# Reading a Minibinder Interface on a JmjC-Domain Hydroxylase

## The sequences and the site

The target is a JmjC domain-containing hydroxylase from Chryseobacterium, possibly one domain of it: MKIDINKIVNGCQSLTNDDREFVNKNYFNDNYGYRGIPVVFKNAFKSENESPSGDHTEAILNIFRCWLSEEKFNILSEEKDTFSALDREEFSKDKWNYLLSGRKLWLIYPATFNAEISNNRSKYHLENIGNINEKISENLIKPFYAIQEPGDLIYIPGNNYHMHINVEDTAAYQQNFINEINYDNVRIALRKGSKEEAKHLETIIKSNFEKLSQ

The binder is a 93-residue minibinder, and this is the starting version: MKKKTKKDRELEKEFRKQMRELKKEFDRIMEAGISEFSPGWRDFWRKMWKLIKEAKKAGQKDVAWEALELYFKMKEEVDEREDKLKEKKKKKK

Predicted structure:
Amino acid sequence: MKIDINKIVNGCQSLTNDDREFVNKNYFNDNYGYRGIPVVFKNAFKSENESPSGDHTEAILNIFRCWLSEEKFNILSEEKDTFSALDREEFSKDKWNYLLSGRKLWLIYPATFNAEISNNRSKYHLENIGNINEKISENLIKPFYAIQEPGDLIYIPGNNYHMHINVEDTAAYQQNFINEINYDNVRIALRKGSKEEAKHLETIIKSNFEKLSQ
Amino acid sequence: MKKKTKKDRELEKEFRKQMRELKKEFDRIMEAGISEFSPGWRDFWRKMWKLIKEAKKAGQKDVAWEALELYFKMKEEVDEREDKLKEKKKKKK
């Protein structure tokens, strides 16, 4: 089935867009990060001189610096018409995604939505994309949507259920991260599974103390 | 060469005052018995991180380290209390 964006997002509101010319860590943390607000920064680095690489990874990492040194961003290449399952990030880690090419559609539920309570998770674990709007329509709580274009930077808090759909072949940088805006939630989630893993995270943070804040 | 100025000593006193006030606030929240997931705890942890960051930015590394250690000690105290409460609920049910 051909993906029809308008059909999929019918009845849904668009996600908060931010077209601010310059985004830095303090601005992001104060307006979105500490508040747990998902956001799309449209053409996020348009006011900077483009480097020959054009990847902007250092600028992105300055905003979303992960406290775990092993956590690296991924290069994600996906084919047209592929999609993710509806899920939230493991252990309440936050996520960022910076699109290099193509177009992605994101569906992001408010933090009040809990697929595990409503059994909605199985409804959105789709075997084909063609009935997504019908499954969305079965819920009292609708997702927000975002159409991500090259140069757009999306932030998704760890407690927000979400999925994405590749409208074109896409390439992106992506990272799950832990830092000051989400550490408390990550620790609580880890401790439910293993008290030892939560203690290990504490040890890693202490050992990285000199890198904790610039 | 690092020399403590009068301004540095006054900053240290101010940060240590803030740390003492947060310790008192911690004790009050613990006595109130609210859930570890409550907005009251989340707001408190945000204040602790603010103290740690601001002390480090101000060049008050010793205070920042002490506040970080206090933060993790406080987390452990909350964990232990929550574990005991969960064991009590299991035994009553």

JmjC-fold hydroxylases typically use iron and 2-oxoglutarate to oxidize their substrates. The structures and binding effects described here are all computed estimates, and only experiments could confirm them.

The site is mostly helical and strongly charged. Its acids include Asp30, Glu180, Asp184, Glu202 and Glu210; its bases include Arg187, Arg191, Lys192, Lys195 and Lys206. Between them lie greasier or aromatic residues: Tyr34, Trp67, Tyr183, Ile188, Ile205, Phe209 and Leu212. The binder meets this surface with a loop around residues 36 and 37, then helix 2, then helix 3. Each mutant below is compared with the working design, the best version so far.

## From the arginines to Asp184

The first mutant is D79F, on the binder's helix 3. Taken on its own, D79F is predicted to disfavor binding, and the working design stays as it is. Asp79 forms salt bridges with the target's Arg187 and Arg191 and lies against Arg191. With Phe79 the model does not settle on a trustworthy arrangement, so its new contacts cannot be read. A likely reason is charge: phenylalanine cannot pair with the arginines as aspartate does.

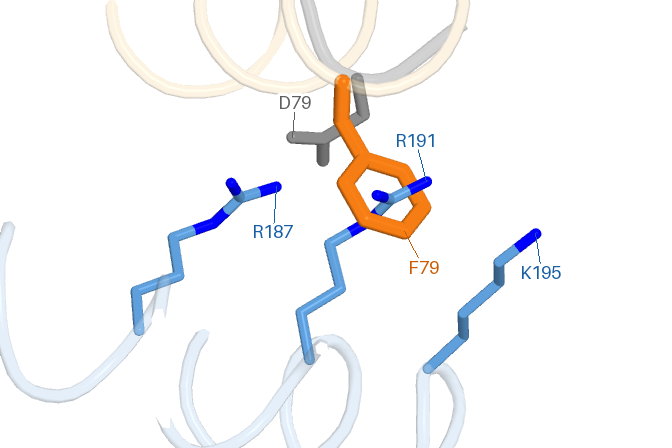
Close-up of D79F laid onto the earlier design's pose, with the old side chain gray, the new one orange and the target's Arg187, Arg191 and Lys195 blue. Dashes in these pictures mark polar contacts in a single prediction; the description keeps to bonds found in a majority of the models.

Next comes A64R, also on helix 3. For this binder, A64R is predicted to hinder binding, so Ala64 is kept. Ala64 makes only slight contact with the target's Phe209. The arginine version has no dependable modelled pose, which leaves its contacts unknown. Size and charge probably both matter, since a long, charged side chain replaces a very small one beside an aromatic residue.

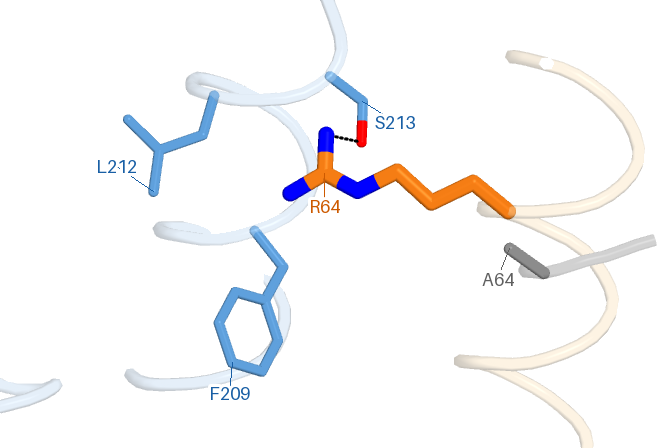
Close-up of A64R, with the target's Phe209, Leu212 and Ser213 drawn.

The next mutant is W45Y, on helix 2. After W45Y, the binder is expected to show parity in affinity with the working design, which is left unchanged. Trp45 sits against the target's Asp184, and Tyr45 does the same. The smaller aromatic ring presumably does enough of the same job.

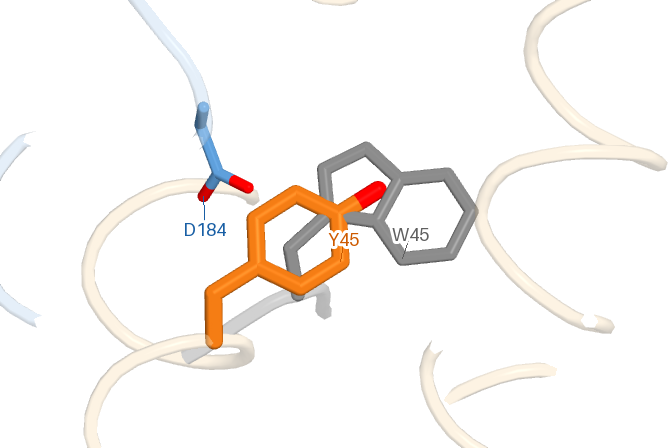
Close-up of W45Y, with the target's Asp184 drawn.

F72W returns to helix 3. Predicted binding with F72W worsens, and Phe72 stays. Phe72 nestles among the target's Tyr183, Glu202, Ile205 and Lys206, a mixed group in which its ring has several neighbors. Trp72 gives no pose firm enough to interpret. Tryptophan is larger than phenylalanine, so it may be too bulky here.

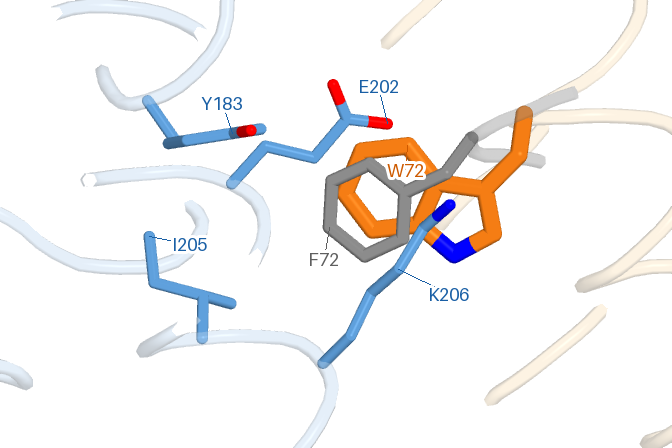
Close-up of F72W, with the target's Tyr183, Glu202, Ile205 and Lys206 drawn.

## Helix 3, from Phe209 to Arg187

The next mutant is A64G, a second edit at position 64. The A64G change seems to do nothing for predicted binding, and the working design keeps its alanine. Both residues only graze the target's Phe209. Elsewhere, the binder's Lys53 gains a salt bridge with the target's Glu180, while Lys56 loses a hydrogen bond to the backbone of Phe209. The tiny change in size fits the small effect.

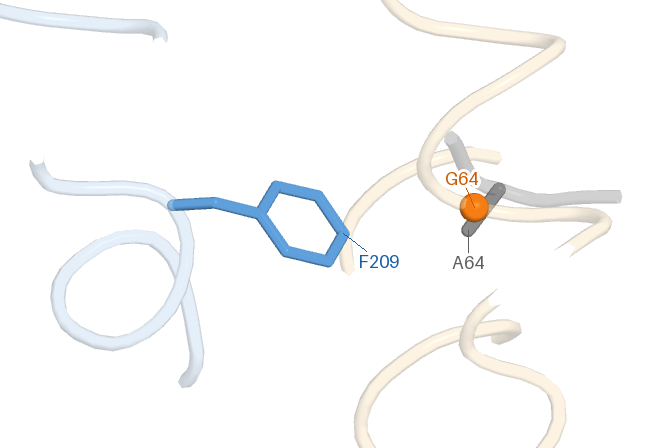
Close-up of A64G, with the target's Phe209 drawn.

One position along is W65Y. The W65Y variant is predicted to bind on par with the working design, so Trp65 stays in place. Tryptophan and tyrosine both rest on the target's Phe209, and an aromatic side chain of either size seems to suffice. Lys53 again gains its salt bridge with Glu180, yet the prediction stays level.

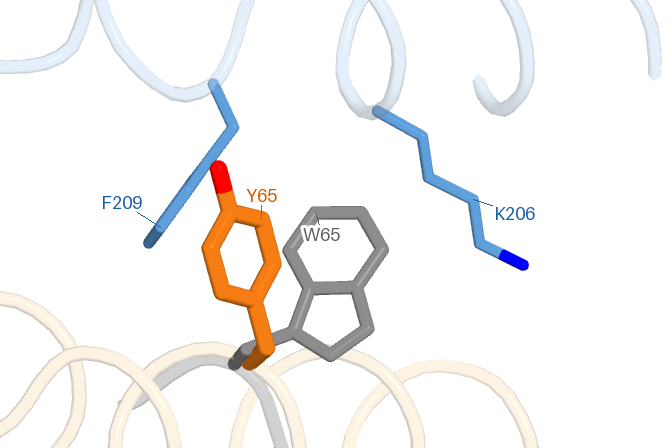
Close-up of W65Y, with the target's Lys206 and Phe209 drawn.

F72L is a second edit at position 72. Taken on its own, F72L appears to disfavor binding in the model, and Phe72 is retained. The phenylalanine touches the target's Tyr183, Glu202, Ile205 and Lys206; the leucine version yields no reliable pose to compare. Leucine is greasy but has no aromatic ring, and that may be what is missing. Together with F72W, this suggests that neither grease alone nor a larger ring replaces phenylalanine here.

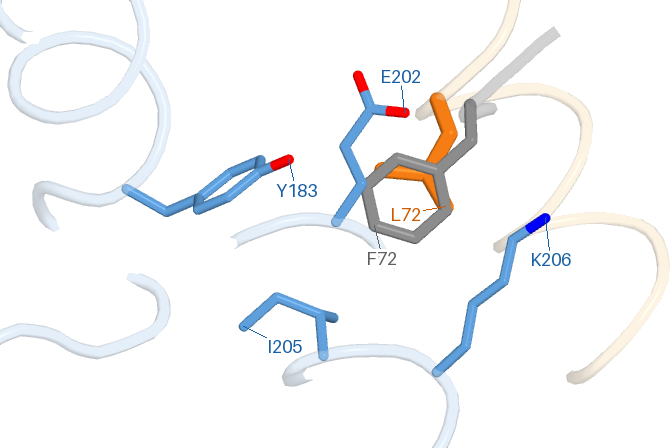
Close-up of F72L, with the target's Tyr183, Glu202, Ile205 and Lys206 drawn.

About one turn further along helix 3 is K75T. For this binder, K75T is predicted to help binding, and Thr75 joins the working design. Lys75 has a salt bridge with the target's Asp184 but also lies against Arg187, a residue of like charge. Thr75 gives up the salt bridge and keeps the contact with Arg187. The binder's Arg42 now pairs with Asp184, and Lys53 with Glu180. Relief from the lysine–arginine repulsion is a plausible reason. The Lys53 pairing is a less convincing one, because it also appears in mutants predicted to be neutral.

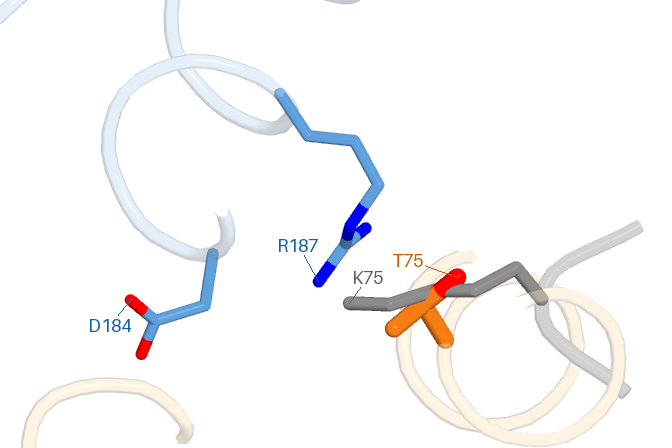
Close-up of K75T, with the target's Asp184 and Arg187 drawn.

## Helices 2 and 3 around Phe209

The next mutant is K56R, on helix 2. After K56R, the binder is predicted to show parity in affinity with the working design, and Lys56 stays. Lys56 reaches the backbone of the target's Phe209 and Glu210 with hydrogen bonds, pairs with Glu210's charge, and touches Phe209, Glu210 and Ser213. Arg56 keeps only the contacts with Phe209 and Ser213. Away from the edit, the binder's Glu76 loses a salt bridge with the target's Lys199. On contacts alone one would expect a loss, so they do not explain this result.

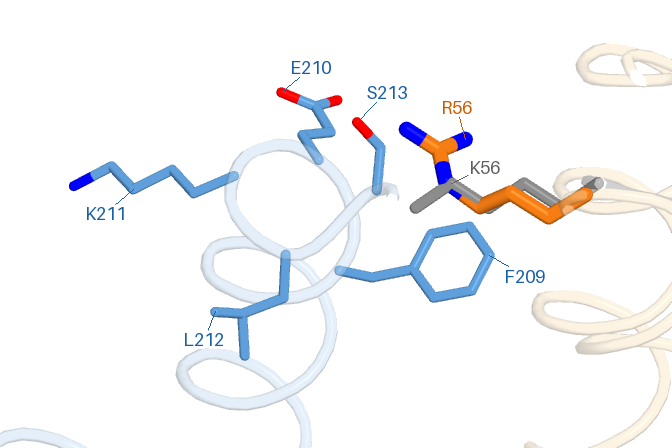
Close-up of K56R, with the target's Phe209, Glu210, Lys211, Leu212 and Ser213 drawn.

W65Y + E69K changes two helix 3 residues at once. Predicted binding with W65Y + E69K holds, and neither edit is carried forward. Trp65 lies against the target's Lys206 and Phe209, whereas Tyr65 only brushes Phe209. Glu69 has just a marginal contact with Lys206 in this working design, and Lys69 has no lasting one. With so little contact at position 69 to begin with, reversing its charge may cost little.

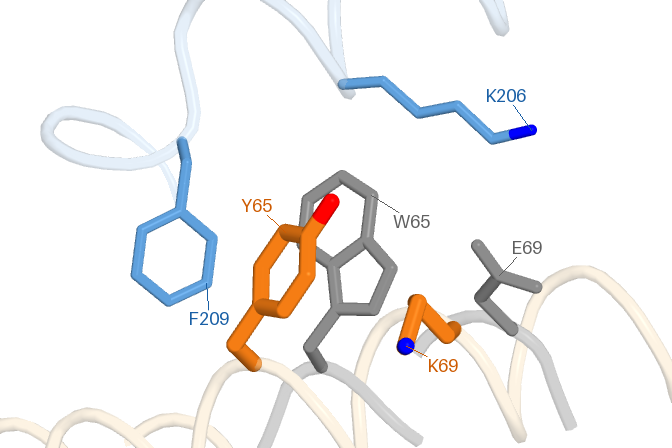
Close-up of W65Y + E69K, with the target's Lys206 and Phe209 drawn.

## The loop beside Ile188

F37A moves to the loop before helix 2. The F37A change seems to do nothing to predicted binding, and Phe37 stays in the working design. Phe37 covers part of the target's Ile188; Ala37 has only a trace of that contact. The phenylalanine's greasy surface therefore appears to contribute little here, even though it touches a greasy neighbor.

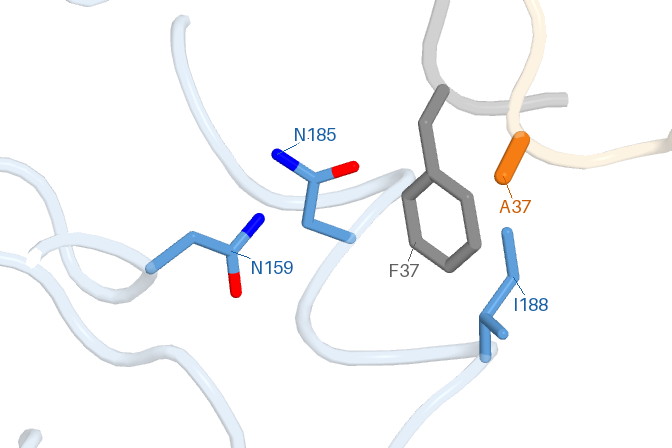
Close-up of F37A, with the target's Asn159, Asn185 and Ile188 drawn.

Next door is E36Q. The E36Q variant is predicted to show stronger binding than the working design, and Gln36 is carried forward. Both side chains sit against the target's Ile188, so the listed contacts do not account for the gain. The two are nearly the same size, and the clear difference is charge. An uncharged side chain may simply be easier to place beside isoleucine.

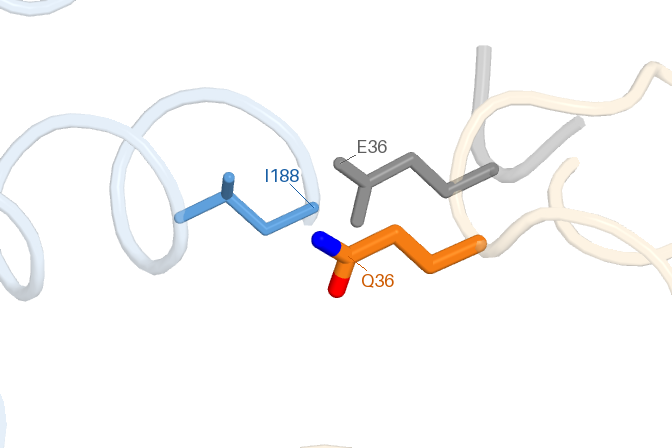
Close-up of E36Q, with the target's Ile188 drawn.

## From Phe209 to Glu180

L68F is on helix 3. Taken on its own, L68F is predicted to favor binding, and Phe68 enters the working design. Leu68 touches only the target's Phe209; Phe68 also reaches Lys206 and Leu212. The larger aromatic side chain probably covers more of this greasy patch. Other contacts shift too. The binder's Trp45 gains a hydrogen bond to Asp184 and Lys53 meets Gln214, while Lys56 and Trp65 lose some contact and Glu69 loses a salt bridge with Lys206.

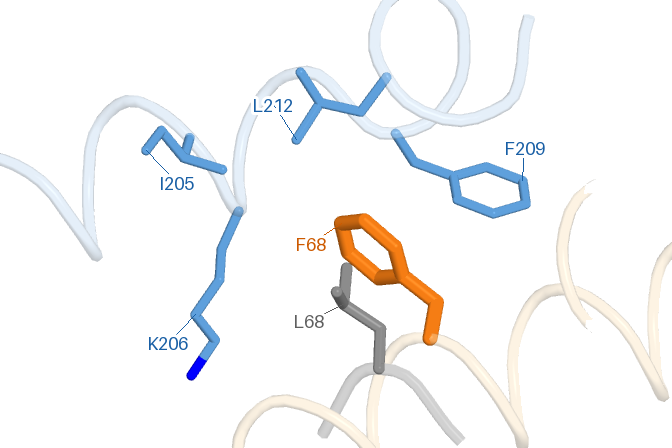
Close-up of L68F, with the target's Ile205, Lys206, Phe209 and Leu212 drawn.

K53L + W65Y pairs an edit on helix 2 with one on helix 3. For this binder, K53L + W65Y is predicted to help binding, and both edits are kept. Lys53 has a salt bridge with the target's Glu180 but sits near the target's Lys25, which carries the same charge. Leu53 avoids that repulsion and still lies against Glu180. Tyr65 stays on Phe209, as Trp65 did. The binder's Arg46 gains a salt bridge with Asp184 and hydrogen bonds to the backbone of Tyr34 and Ile181, while Gln36, Trp45 and Lys56 each lose a contact. W65Y looks neutral in its earlier test alone, which points toward K53L, but no mutant here isolates K53L.

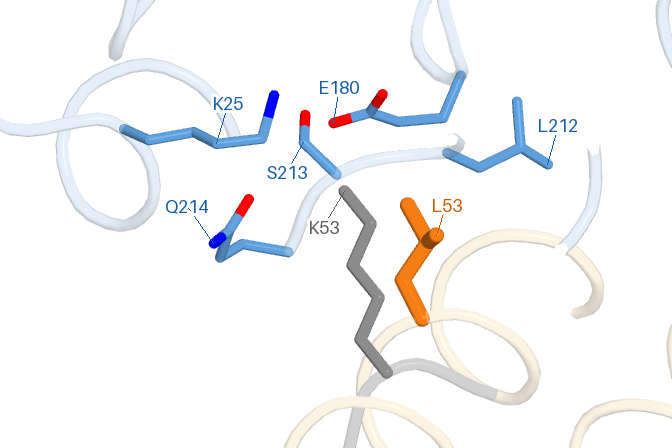
Close-up of K53L, with the target's Lys25, Glu180, Leu212, Ser213 and Gln214 drawn.

## The loop and helix 2, from Lys192 to Asp184

F37E + W45N joins a loop edit to one on helix 2. After F37E + W45N, the binder is expected to show a gain in affinity over the working design, and both edits are kept. Phe37 touches the target's Ile188 and Lys192; Glu37 instead forms a salt bridge with Lys192, a natural match of charges. Asn45 still rests against Asp184, as Trp45 did. Gln36 gains a hydrogen bond to Arg187 and regains Ile188, and Trp41 gains a hydrogen bond to Asp184. Arg46 loses its salt bridge and backbone hydrogen bonds. The two edits arrive together, so their shares cannot be separated.

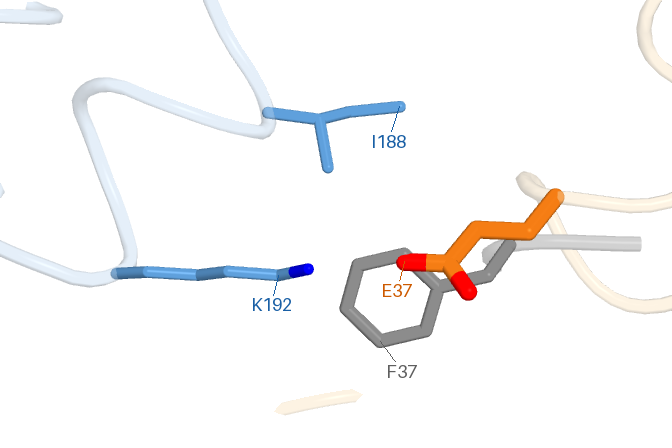
Close-up of F37E, with the target's Ile188 and Lys192 drawn.

## The final design

The best design overall is this last working version, which carries E36Q, F37E, W45N, K53L, W65Y, L68F and K75T: MKKKTKKDRELEKEFRKQMRELKKEFDRIMEAGISQESPGWRDFNRKMWKLILEAKKAGQKDVAYEAFELYFKMTEEVDEREDKLKEKKKKKK

It is predicted to bind far better than the starting design, with a confidently modelled interface.

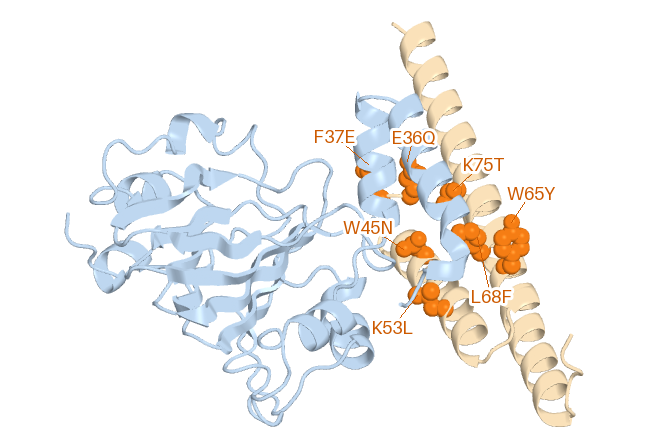
The whole final complex, with the target pale blue, the binder pale orange and the side chains that differ from the start shown as orange spheres.

## What this site wants from a binder

The predictions favor an aromatic center on helix 3. Position 72 calls for phenylalanine beside the target's Tyr183, Glu202 and Lys206; both tryptophan and leucine look worse. Position 68 also favors phenylalanine, over leucine, against Phe209 and its neighbors. Position 65 accepts tryptophan or tyrosine. Position 64 should stay small: alanine and glycine look equivalent, while arginine looks harmful.

Around that center, charge needs matching. An acid at position 79 suits Arg187 and Arg191, and phenylalanine there is disfavored. Asp83 makes similar pairings with Arg191 and Lys195 in the final model, though it is never varied. At position 75, threonine is favored over lysine next to Arg187. Position 56 tolerates lysine or arginine.

On the loop, glutamine is favored over glutamate at position 36. Glutamate at 37 can pair with Lys192, and leucine at 53 avoids Lys25, but both arrive in double edits, so their individual value is less certain. Position 45 looks tolerant, with tryptophan and tyrosine level and asparagine acceptable in combination.

The main things to avoid are losing the acid at position 79 that faces the arginines, placing a long, charged side chain at position 64, and, more tentatively, setting a lysine against the target's own bases at positions 75 and 53. A single new salt bridge is also weak evidence of a better binder, since Lys53 gains one with Glu180 in mutants whose predicted binding does not change.